Side-chain changes in a nanobody designed against a Lachnospiraceae transposase domain protein

The target is a transposase DDE domain-containing protein from Lachnospiraceae, and the sequence used here may be one domain of it. The site combines a helix face, the loop that follows it and neighboring strands.

Target sequence: MRQRAPKLDKHVDKDVVLCSTTNRRVSNHTTDILLQDAIPFTKNWKRIPFYKREEYRGADQICVFSINRNLYGRARRSISQLDRMDRNRLLLNVI

Starting nanobody (VHH): EVQLVESGGGLVQPGRSLTLSCAASGFTSWNTFEGWYRQAPGKQRELVAAITPSGILYADSVKGRFTISRDNAKNSIYLQMNSLRPEDTALYYCAAIDVGHPAGFYWGQGTQVTVSS

All structures and binding effects described here come from calculation rather than experiment. Residues are numbered sequentially along each chain, without an antibody numbering scheme. Every change is made in the binder, and each step is compared with the baseline, meaning the best design up to that point.

Problem 1. In CDR3, Pro102 grazes target Asp15, while Phe105 rests on the target loop at Ala38, Ile39 and Pro40. What happens with asparagine in place of Pro102 and leucine in place of Phe105?

Solution. The pair is predicted to diminish binding and is dropped. The variant has no reliable pose. Leucine may cover the loop less fully than an aromatic ring, though losing proline's stiffness could also matter.

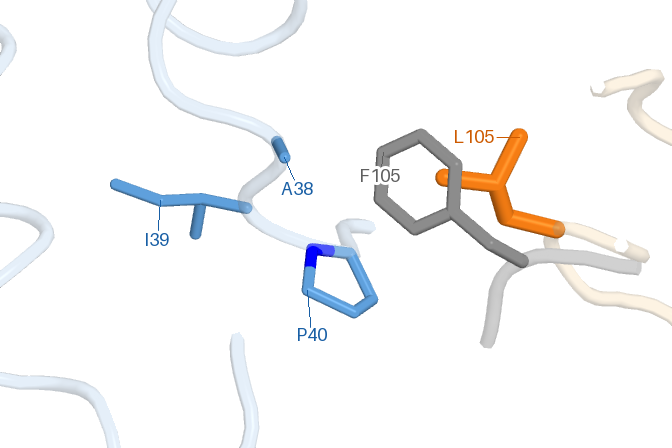
Leucine in place of Phe105, overlaid on the baseline pose, with the old side chain gray, the new one orange, and target Ala38, Ile39 and Pro40 blue. Here and below, any dashes link polar atoms that lie close in one sampled model; only those that persist from model to model count as bonds in the text.

Problem 2. Trp30, in CDR1, makes no lasting contact with the target. How does serine in place of Trp30 fare?

Solution. The calculation favors it, and Ser30 joins the baseline. Serine makes no lasting contact either. The pose shifts, but contacts at this position do not explain the gain.

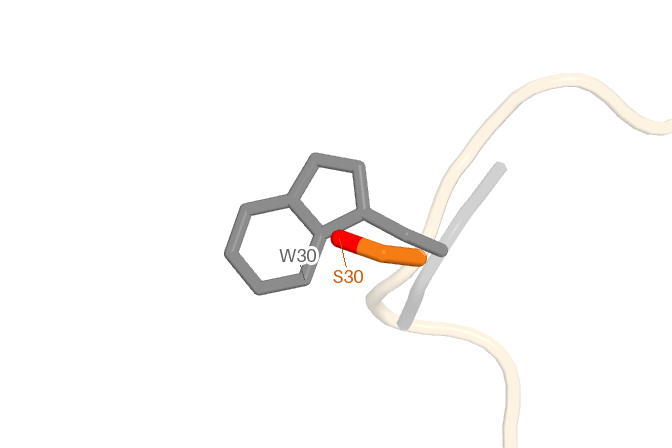
Serine in place of Trp30, with no target residue near enough to draw.

Problem 3. Pro102 of CDR3 now lightly touches target Asp15 and Thr42. What is the effect of glutamate in place of Pro102?

Solution. The change is predicted to be tolerated, ranking about level with the baseline, and is not kept. The pose moves and glutamate finds no steady partner. Proline thus seems dispensable, which casts suspicion on the Phe105 change in step 1.

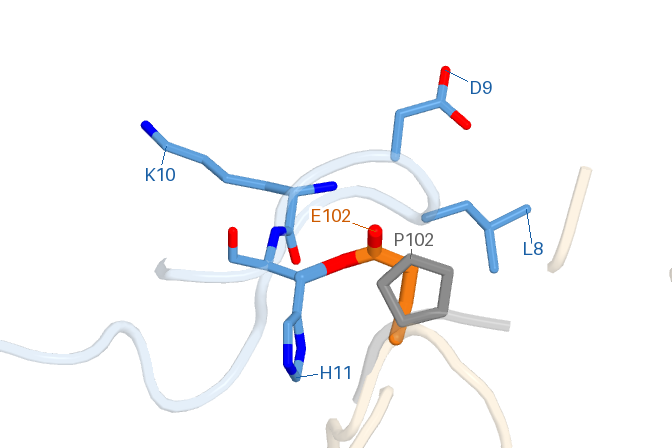
Glutamate in place of Pro102 near target Leu8, Asp9, Lys10 and His11, with the old binder overlaid on the new pose.

Problem 4. Ser54, in CDR2, lies against Asn28 of the target helix and hydrogen-bonds to target Asp32. What follows from leucine in place of Ser54?

Solution. This is computed to be strongly unfavorable, so serine stays. No dependable pose emerges. Leucine has no hydroxyl to offer and is probably too bulky for this polar patch.

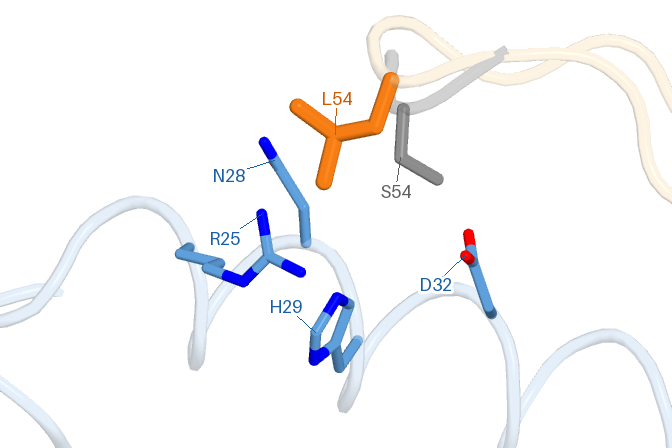
Leucine in place of Ser54, overlaid on the baseline pose beside target Arg25, Asn28, His29 and Asp32.

Problem 5. Thr52 of CDR2 hydrogen-bonds to target Asp32 and sits against target Leu35. How does arginine in place of Thr52 compare?

Solution. It is predicted to be very damaging and is discarded. The binder cannot be placed with confidence. Although arginine can pair with aspartate, its long side chain likely lacks room where threonine already reaches the helix.

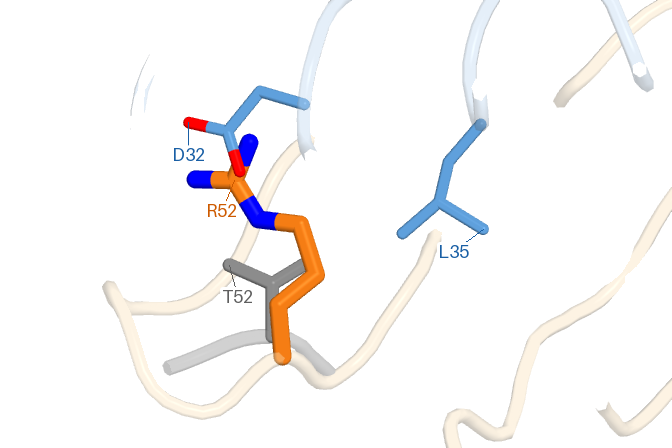
Arginine in place of Thr52, overlaid on the baseline pose beside target Asp32 and Leu35.

Problem 6. Pro53, in CDR2, brushes target Asn28, Thr31 and Lys43. What does valine in place of Pro53 do?

Solution. Valine is heavily disfavored by the calculation, and proline remains. The pose is uncertain. Such light contacts hardly explain the loss, so proline may serve mainly to shape CDR2 by restricting its backbone.

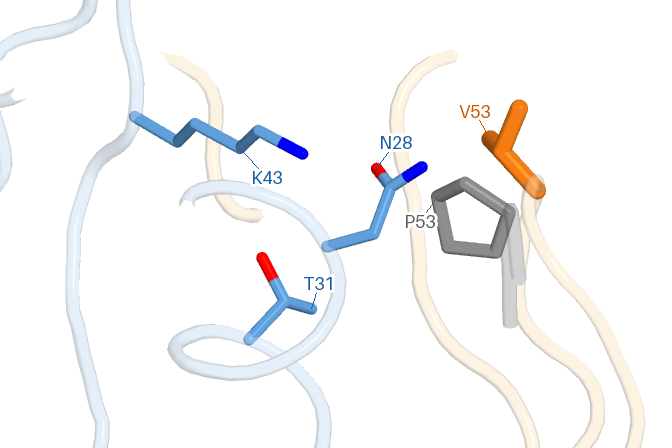
Valine in place of Pro53, overlaid on the baseline pose beside target Asn28, Thr31 and Lys43.

Problem 7. This step spans all three CDRs, with leucine in place of Ser29, threonine in place of Ser54, leucine in place of Ile97 and lysine in place of His101. Ser29 has no steady contact, Ser54 meets target Asn28 and Asp32, Ile97 leans on target Leu35, and His101 grazes target Thr42. What results?

Solution. The set is predicted to diminish binding greatly and is dropped. With no trustworthy pose, the cause stays open, although leucine's different branching at position 97 could disturb the fit against the helix.

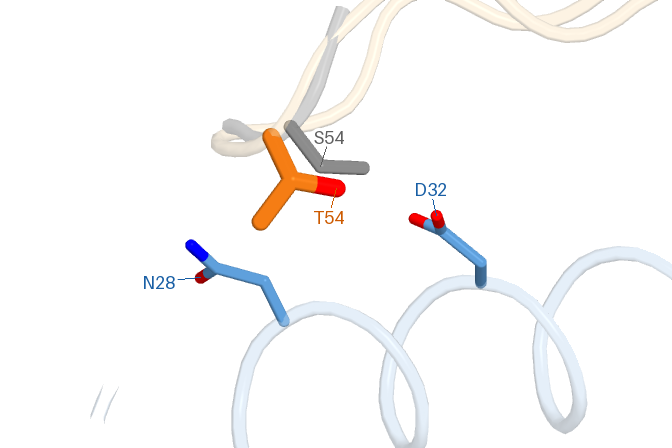
Threonine in place of Ser54, overlaid on the baseline pose beside target Asn28 and Asp32.

Problem 8. Phe33 of CDR1 covers target Thr31, Leu35 and Phe41. Pro53 skims the helix, Leu57 of CDR2 meets target Asp32, and Ile97 meets target Leu35. What about arginine in place of Phe33, glycine in place of Pro53, asparagine in place of Leu57 and leucine in place of Ile97?

Solution. The combination is computed to be highly unfavorable, and the baseline stands. No clear pose is found. A charge on a largely nonpolar patch and a looser CDR2 are plausible causes, but neither is isolated.

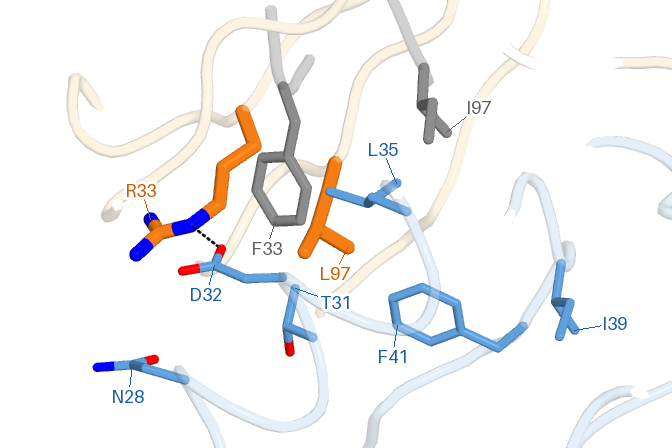
Arginine in place of Phe33 and leucine in place of Ile97, with target residues including Thr31, Leu35 and Phe41.

Problem 9. Pro53, Ser54 and Leu57 face the target helix around Asn28 and Asp32, and Phe105 covers the target loop. How does the binder fare with histidine in place of Pro53, aspartate in place of Ser54, asparagine in place of Leu57 and leucine in place of Phe105?

Solution. The calculation strongly disfavors the variant, and nothing is kept. Its contacts cannot be read reliably. The new aspartate might repel target Asp32, while the other changes remove rigidity or nonpolar surface.

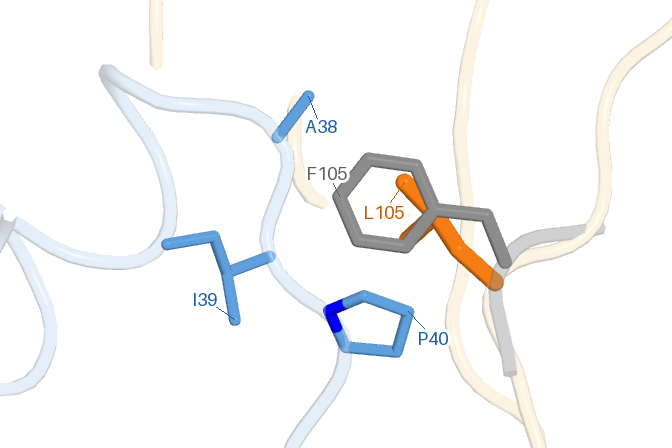
Leucine in place of Phe105, overlaid on the baseline pose beside target Ala38, Ile39 and Pro40.

Problem 10. Phe33 contacts target Thr31, Leu35 and Phe41, and Leu57 contacts target Asp32. What comes of leucine in place of Phe33 with valine in place of Leu57?

Solution. Together they are predicted to be severely damaging and are set aside. The pose is unresolved. Both replacements are nonpolar but smaller, suggesting that size or shape matters for at least one position.

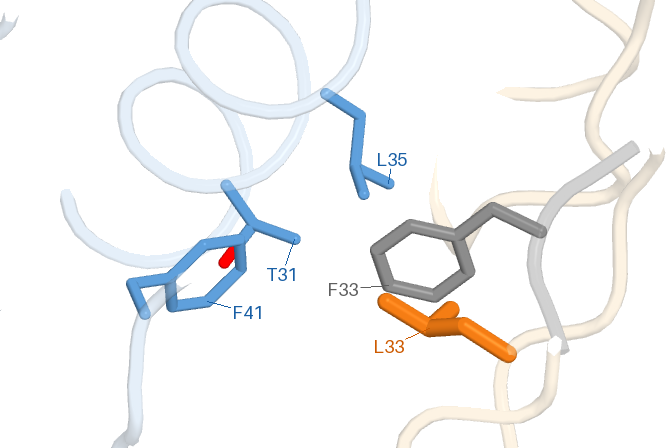
Leucine in place of Phe33, with target Thr31, Leu35 and Phe41.

Problem 11. In CDR3, Asp98 has no steady target contact. Val99 lies along target Phe41, Thr42 and Lys43, and its backbone hydrogen-bonds to that of Lys43. What happens with arginine in place of Asp98 and alanine in place of Val99?

Solution. The pair is predicted to boost binding and enters the baseline. Arg98 has no steady partner, and Ala99 only grazes target Thr42. As the pose shifts, framework Leu47 reaches target Leu35, which Ile97 leaves for target Pro40 and Phe41. This repacking may account for the gain, but neither change can be credited alone.

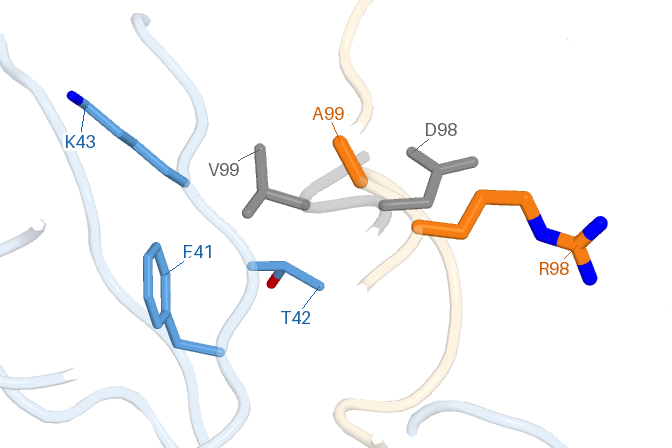
Arginine in place of Asp98 and alanine in place of Val99, with target Phe41, Thr42 and Lys43.

Problem 12. Thr52 now just brushes target Leu35. Ala103, in CDR3, rests on target Phe41 and hydrogen-bonds through its backbone to target Asp15. How do asparagine in place of Thr52 and phenylalanine in place of Ala103 perform?

Solution. They are computed to be very unfavorable and are not retained. No convincing pose results. A large ring may crowd the space where alanine approaches the target, though asparagine could contribute too.

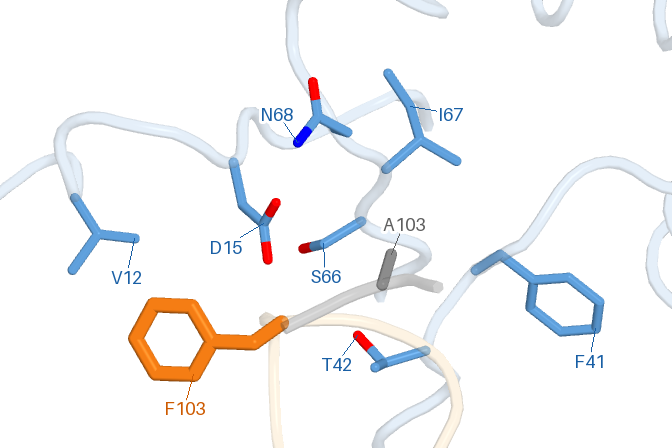
Phenylalanine in place of Ala103, with target residues including Asp15, Phe41 and Thr42.

Problem 13. His101 of CDR3 makes a glancing contact with target Asp15. What is the effect of arginine in place of His101?

Solution. Arginine is predicted to diminish binding sharply, so histidine stays. The new side chain lies near target Lys46, where like charges probably repel. The shifted pose brings Ser54 onto target Asn28 and Ile97 onto target Leu35. However, Leu47 loses target Leu35, Ile97 loses target Pro40, and Ala103 loses its hydrogen bond to target Asp15.

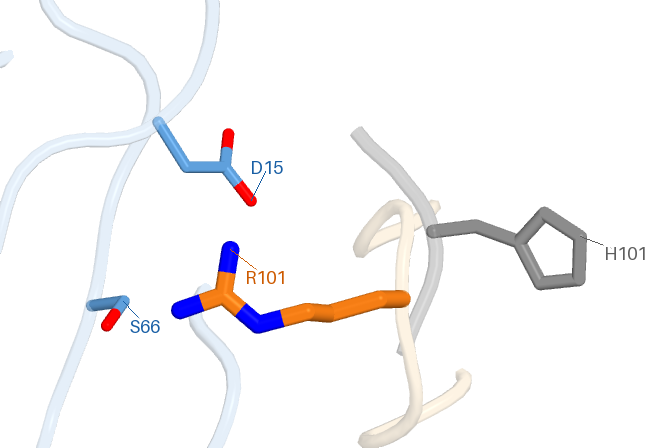
Arginine in place of His101, with target Asp15 and Ser66.

Problem 14. Ser54 and Ala99 lightly touch target Asn28 and Thr42, respectively, while Ile97 and Phe105 press on the target loop. What follows from asparagine in place of Ser54, valine in place of Ile97, serine in place of Ala99 and leucine in place of Phe105?

Solution. This set is strongly disfavored by the calculation, leaving the baseline unchanged. Its placement is uncertain. Shrinking two side chains on the same loop may thin the nonpolar packing, but individual effects cannot be separated.

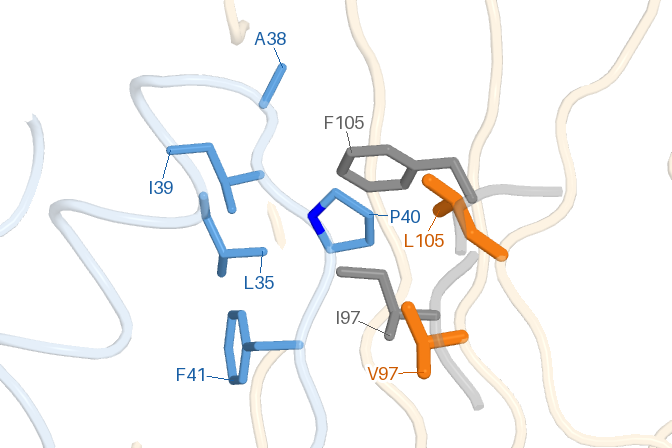
Leucine in place of Phe105 and valine in place of Ile97, overlaid on the baseline pose beside target Leu35 and Ala38 through Phe41.

Problem 15. Glu34 in CDR1 and Ile56 in CDR2 have no steady target contact, and Ala99 and Gly100 in CDR3 graze target Thr42. What about tyrosine in place of Glu34, threonine in place of Ile56, valine in place of Ala99 and threonine in place of Gly100?

Solution. The set is predicted to be highly advantageous, and all four changes carry forward. Val99 again lies on target Phe41 and makes the backbone hydrogen bond with target Lys43. Thr100 only grazes target Thr42, while Tyr34 and Thr56 have no steady partners.

In the shifted pose, His101 hydrogen-bonds to target Asp15, Ser54 meets target Asn28, and Ile97 trades target Pro40 for Leu35. Framework Tyr37 and Leu47 lose their packing against target Ala38 and Leu35, respectively. Valine and threonine suit extended backbones and may align CDR3 with the target strand, although no single change is isolated.

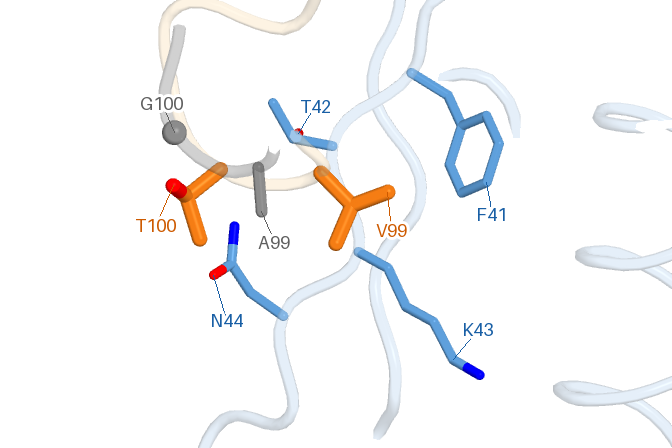
Valine in place of Ala99 and threonine in place of Gly100, with target Phe41 through Asn44.

Problem 16. Ser54 meets target Asn28, Val99 engages target Phe41 and Lys43, Thr100 skims target Thr42, and Phe105 covers the target loop. What results from lysine in place of Ser54, isoleucine in place of Val99, arginine in place of Thr100 and tyrosine in place of Phe105?

Solution. The variant is computed to be markedly unfavorable and is dropped. The pose shifts, yet the main contacts persist, Ile99 adds packing against target Lys43, and Arg100 hydrogen-bonds to target Asn44. These contacts do not explain the large loss.

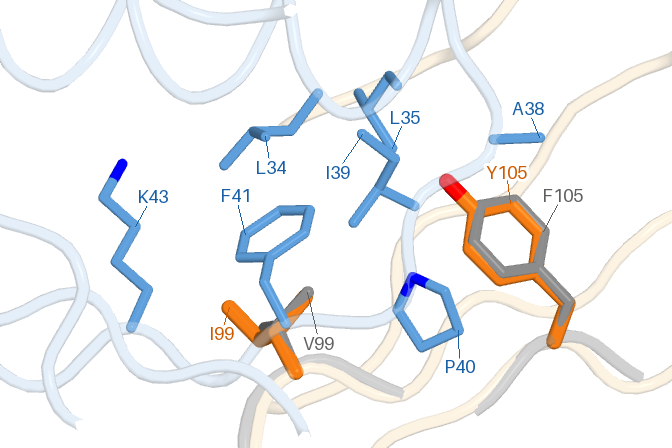
Tyrosine in place of Phe105 and isoleucine in place of Val99, with target residues including Ala38 through Phe41 and Lys43.

Problem 17. Ala50 of CDR2 brushes target Leu35. In CDR3, Val99 engages target Phe41 and Lys43, while Pro102 and Tyr106 lack steady contacts. How do tyrosine in place of Ala50, aspartate in place of Val99, tyrosine in place of Pro102 and glutamine in place of Tyr106 fare?

Solution. They are predicted to be very damaging, and none is kept. There is no reliable pose. A charge against target Phe41 or crowding near target Leu35 could be responsible.

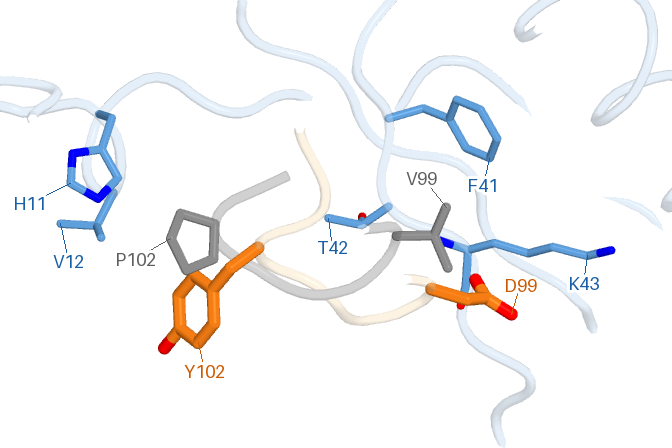
Aspartate in place of Val99 and tyrosine in place of Pro102, overlaid on the baseline pose beside target His11, Val12 and Phe41 through Lys43.

Problem 18. Phe33 rests on target Thr31 and Leu35, Ser54 on target Asn28, and Phe105 on the target loop, whose Pro40 is grazed by Gly104 of CDR3. What happens with tryptophan in place of Phe33, arginine in place of Ser54, tyrosine in place of Gly104 and histidine in place of Phe105?

Solution. The calculation heavily disfavors this combination, so the baseline holds. No pose is secure. Three positions grow larger, which may overfill the interface, and histidine offers the loop a more polar ring.

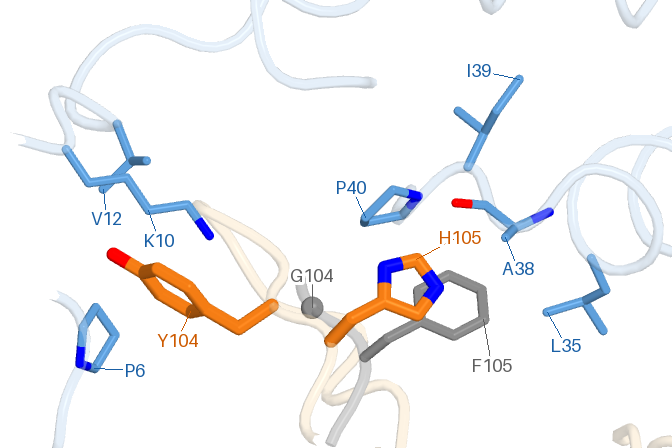
Histidine in place of Phe105 and tyrosine in place of Gly104, with target residues including Ala38, Ile39 and Pro40.

Problem 19. Ser54 sits against target Asn28. What does threonine in place of Ser54 do on its own?

Solution. It is predicted to be tolerated, with about the same ranking, and serine stays. Threonine preserves the contact, probably because it too is small and polar. This hints that other changes caused the loss in step 7, though the baseline differed there.

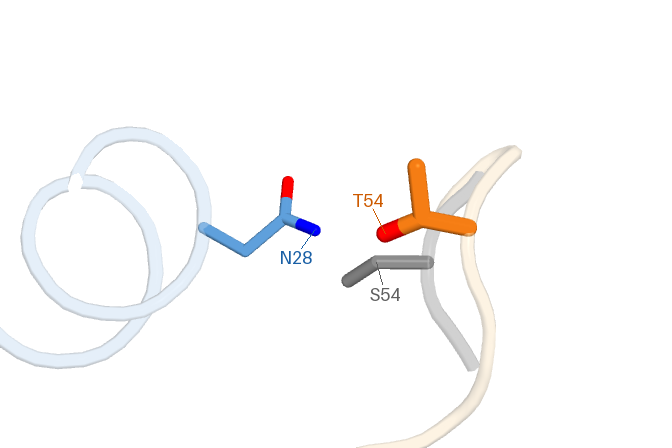
Threonine in place of Ser54, with target Asn28.

The best design overall comes from step 15. It has a confidently modelled interface and is predicted to bind far better than the start, from which it differs by Ser30, Tyr34, Thr56, Arg98 and Thr100.

Final sequence: EVQLVESGGGLVQPGRSLTLSCAASGFTSSNTFYGWYRQAPGKQRELVAAITPSGTLYADSVKGRFTISRDNAKNSIYLQMNSLRPEDTALYYCAAIRVTHPAGFYWGQGTQVTVSS

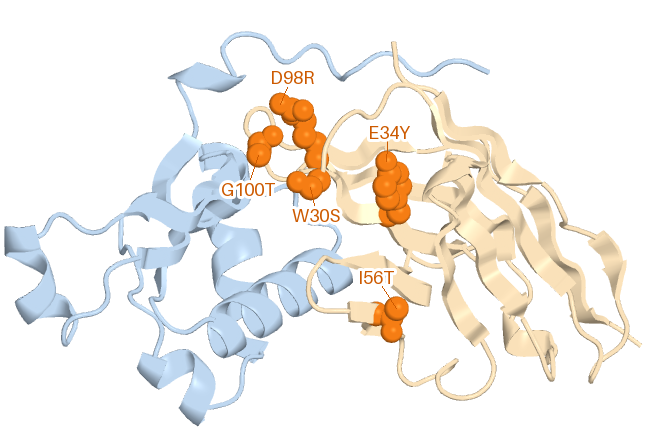
The whole final complex, with the target pale blue, the binder pale orange and side chains that differ from the start as orange spheres.

The predictions favor a binder that covers the target's helix and loop with closely fitted nonpolar side chains. Phe33, Leu57 and Ile97 gather around target Leu35, while Phe105 spans target Ala38 to Pro40. From the framework, Tyr37 hydrogen-bonds to the backbone of target Leu35, and Leu47 meets target Gln36. CDR2 fares best with threonine at 52, proline at 53 and a small hydroxyl-bearing residue at 54.

In CDR3, the favored arrangement puts Val99 and a small Ala103 against target Phe41, with hydrogen bonds from the Val99 backbone to target Lys43 and from His101 to target Asp15. Away from the contacts, serine is preferred to tryptophan at 30. The predictions argue against arginine at 52 or 101, valine at 53 and leucine at 54. They also discourage replacing Phe33 or Phe105, although that evidence comes only from combined changes.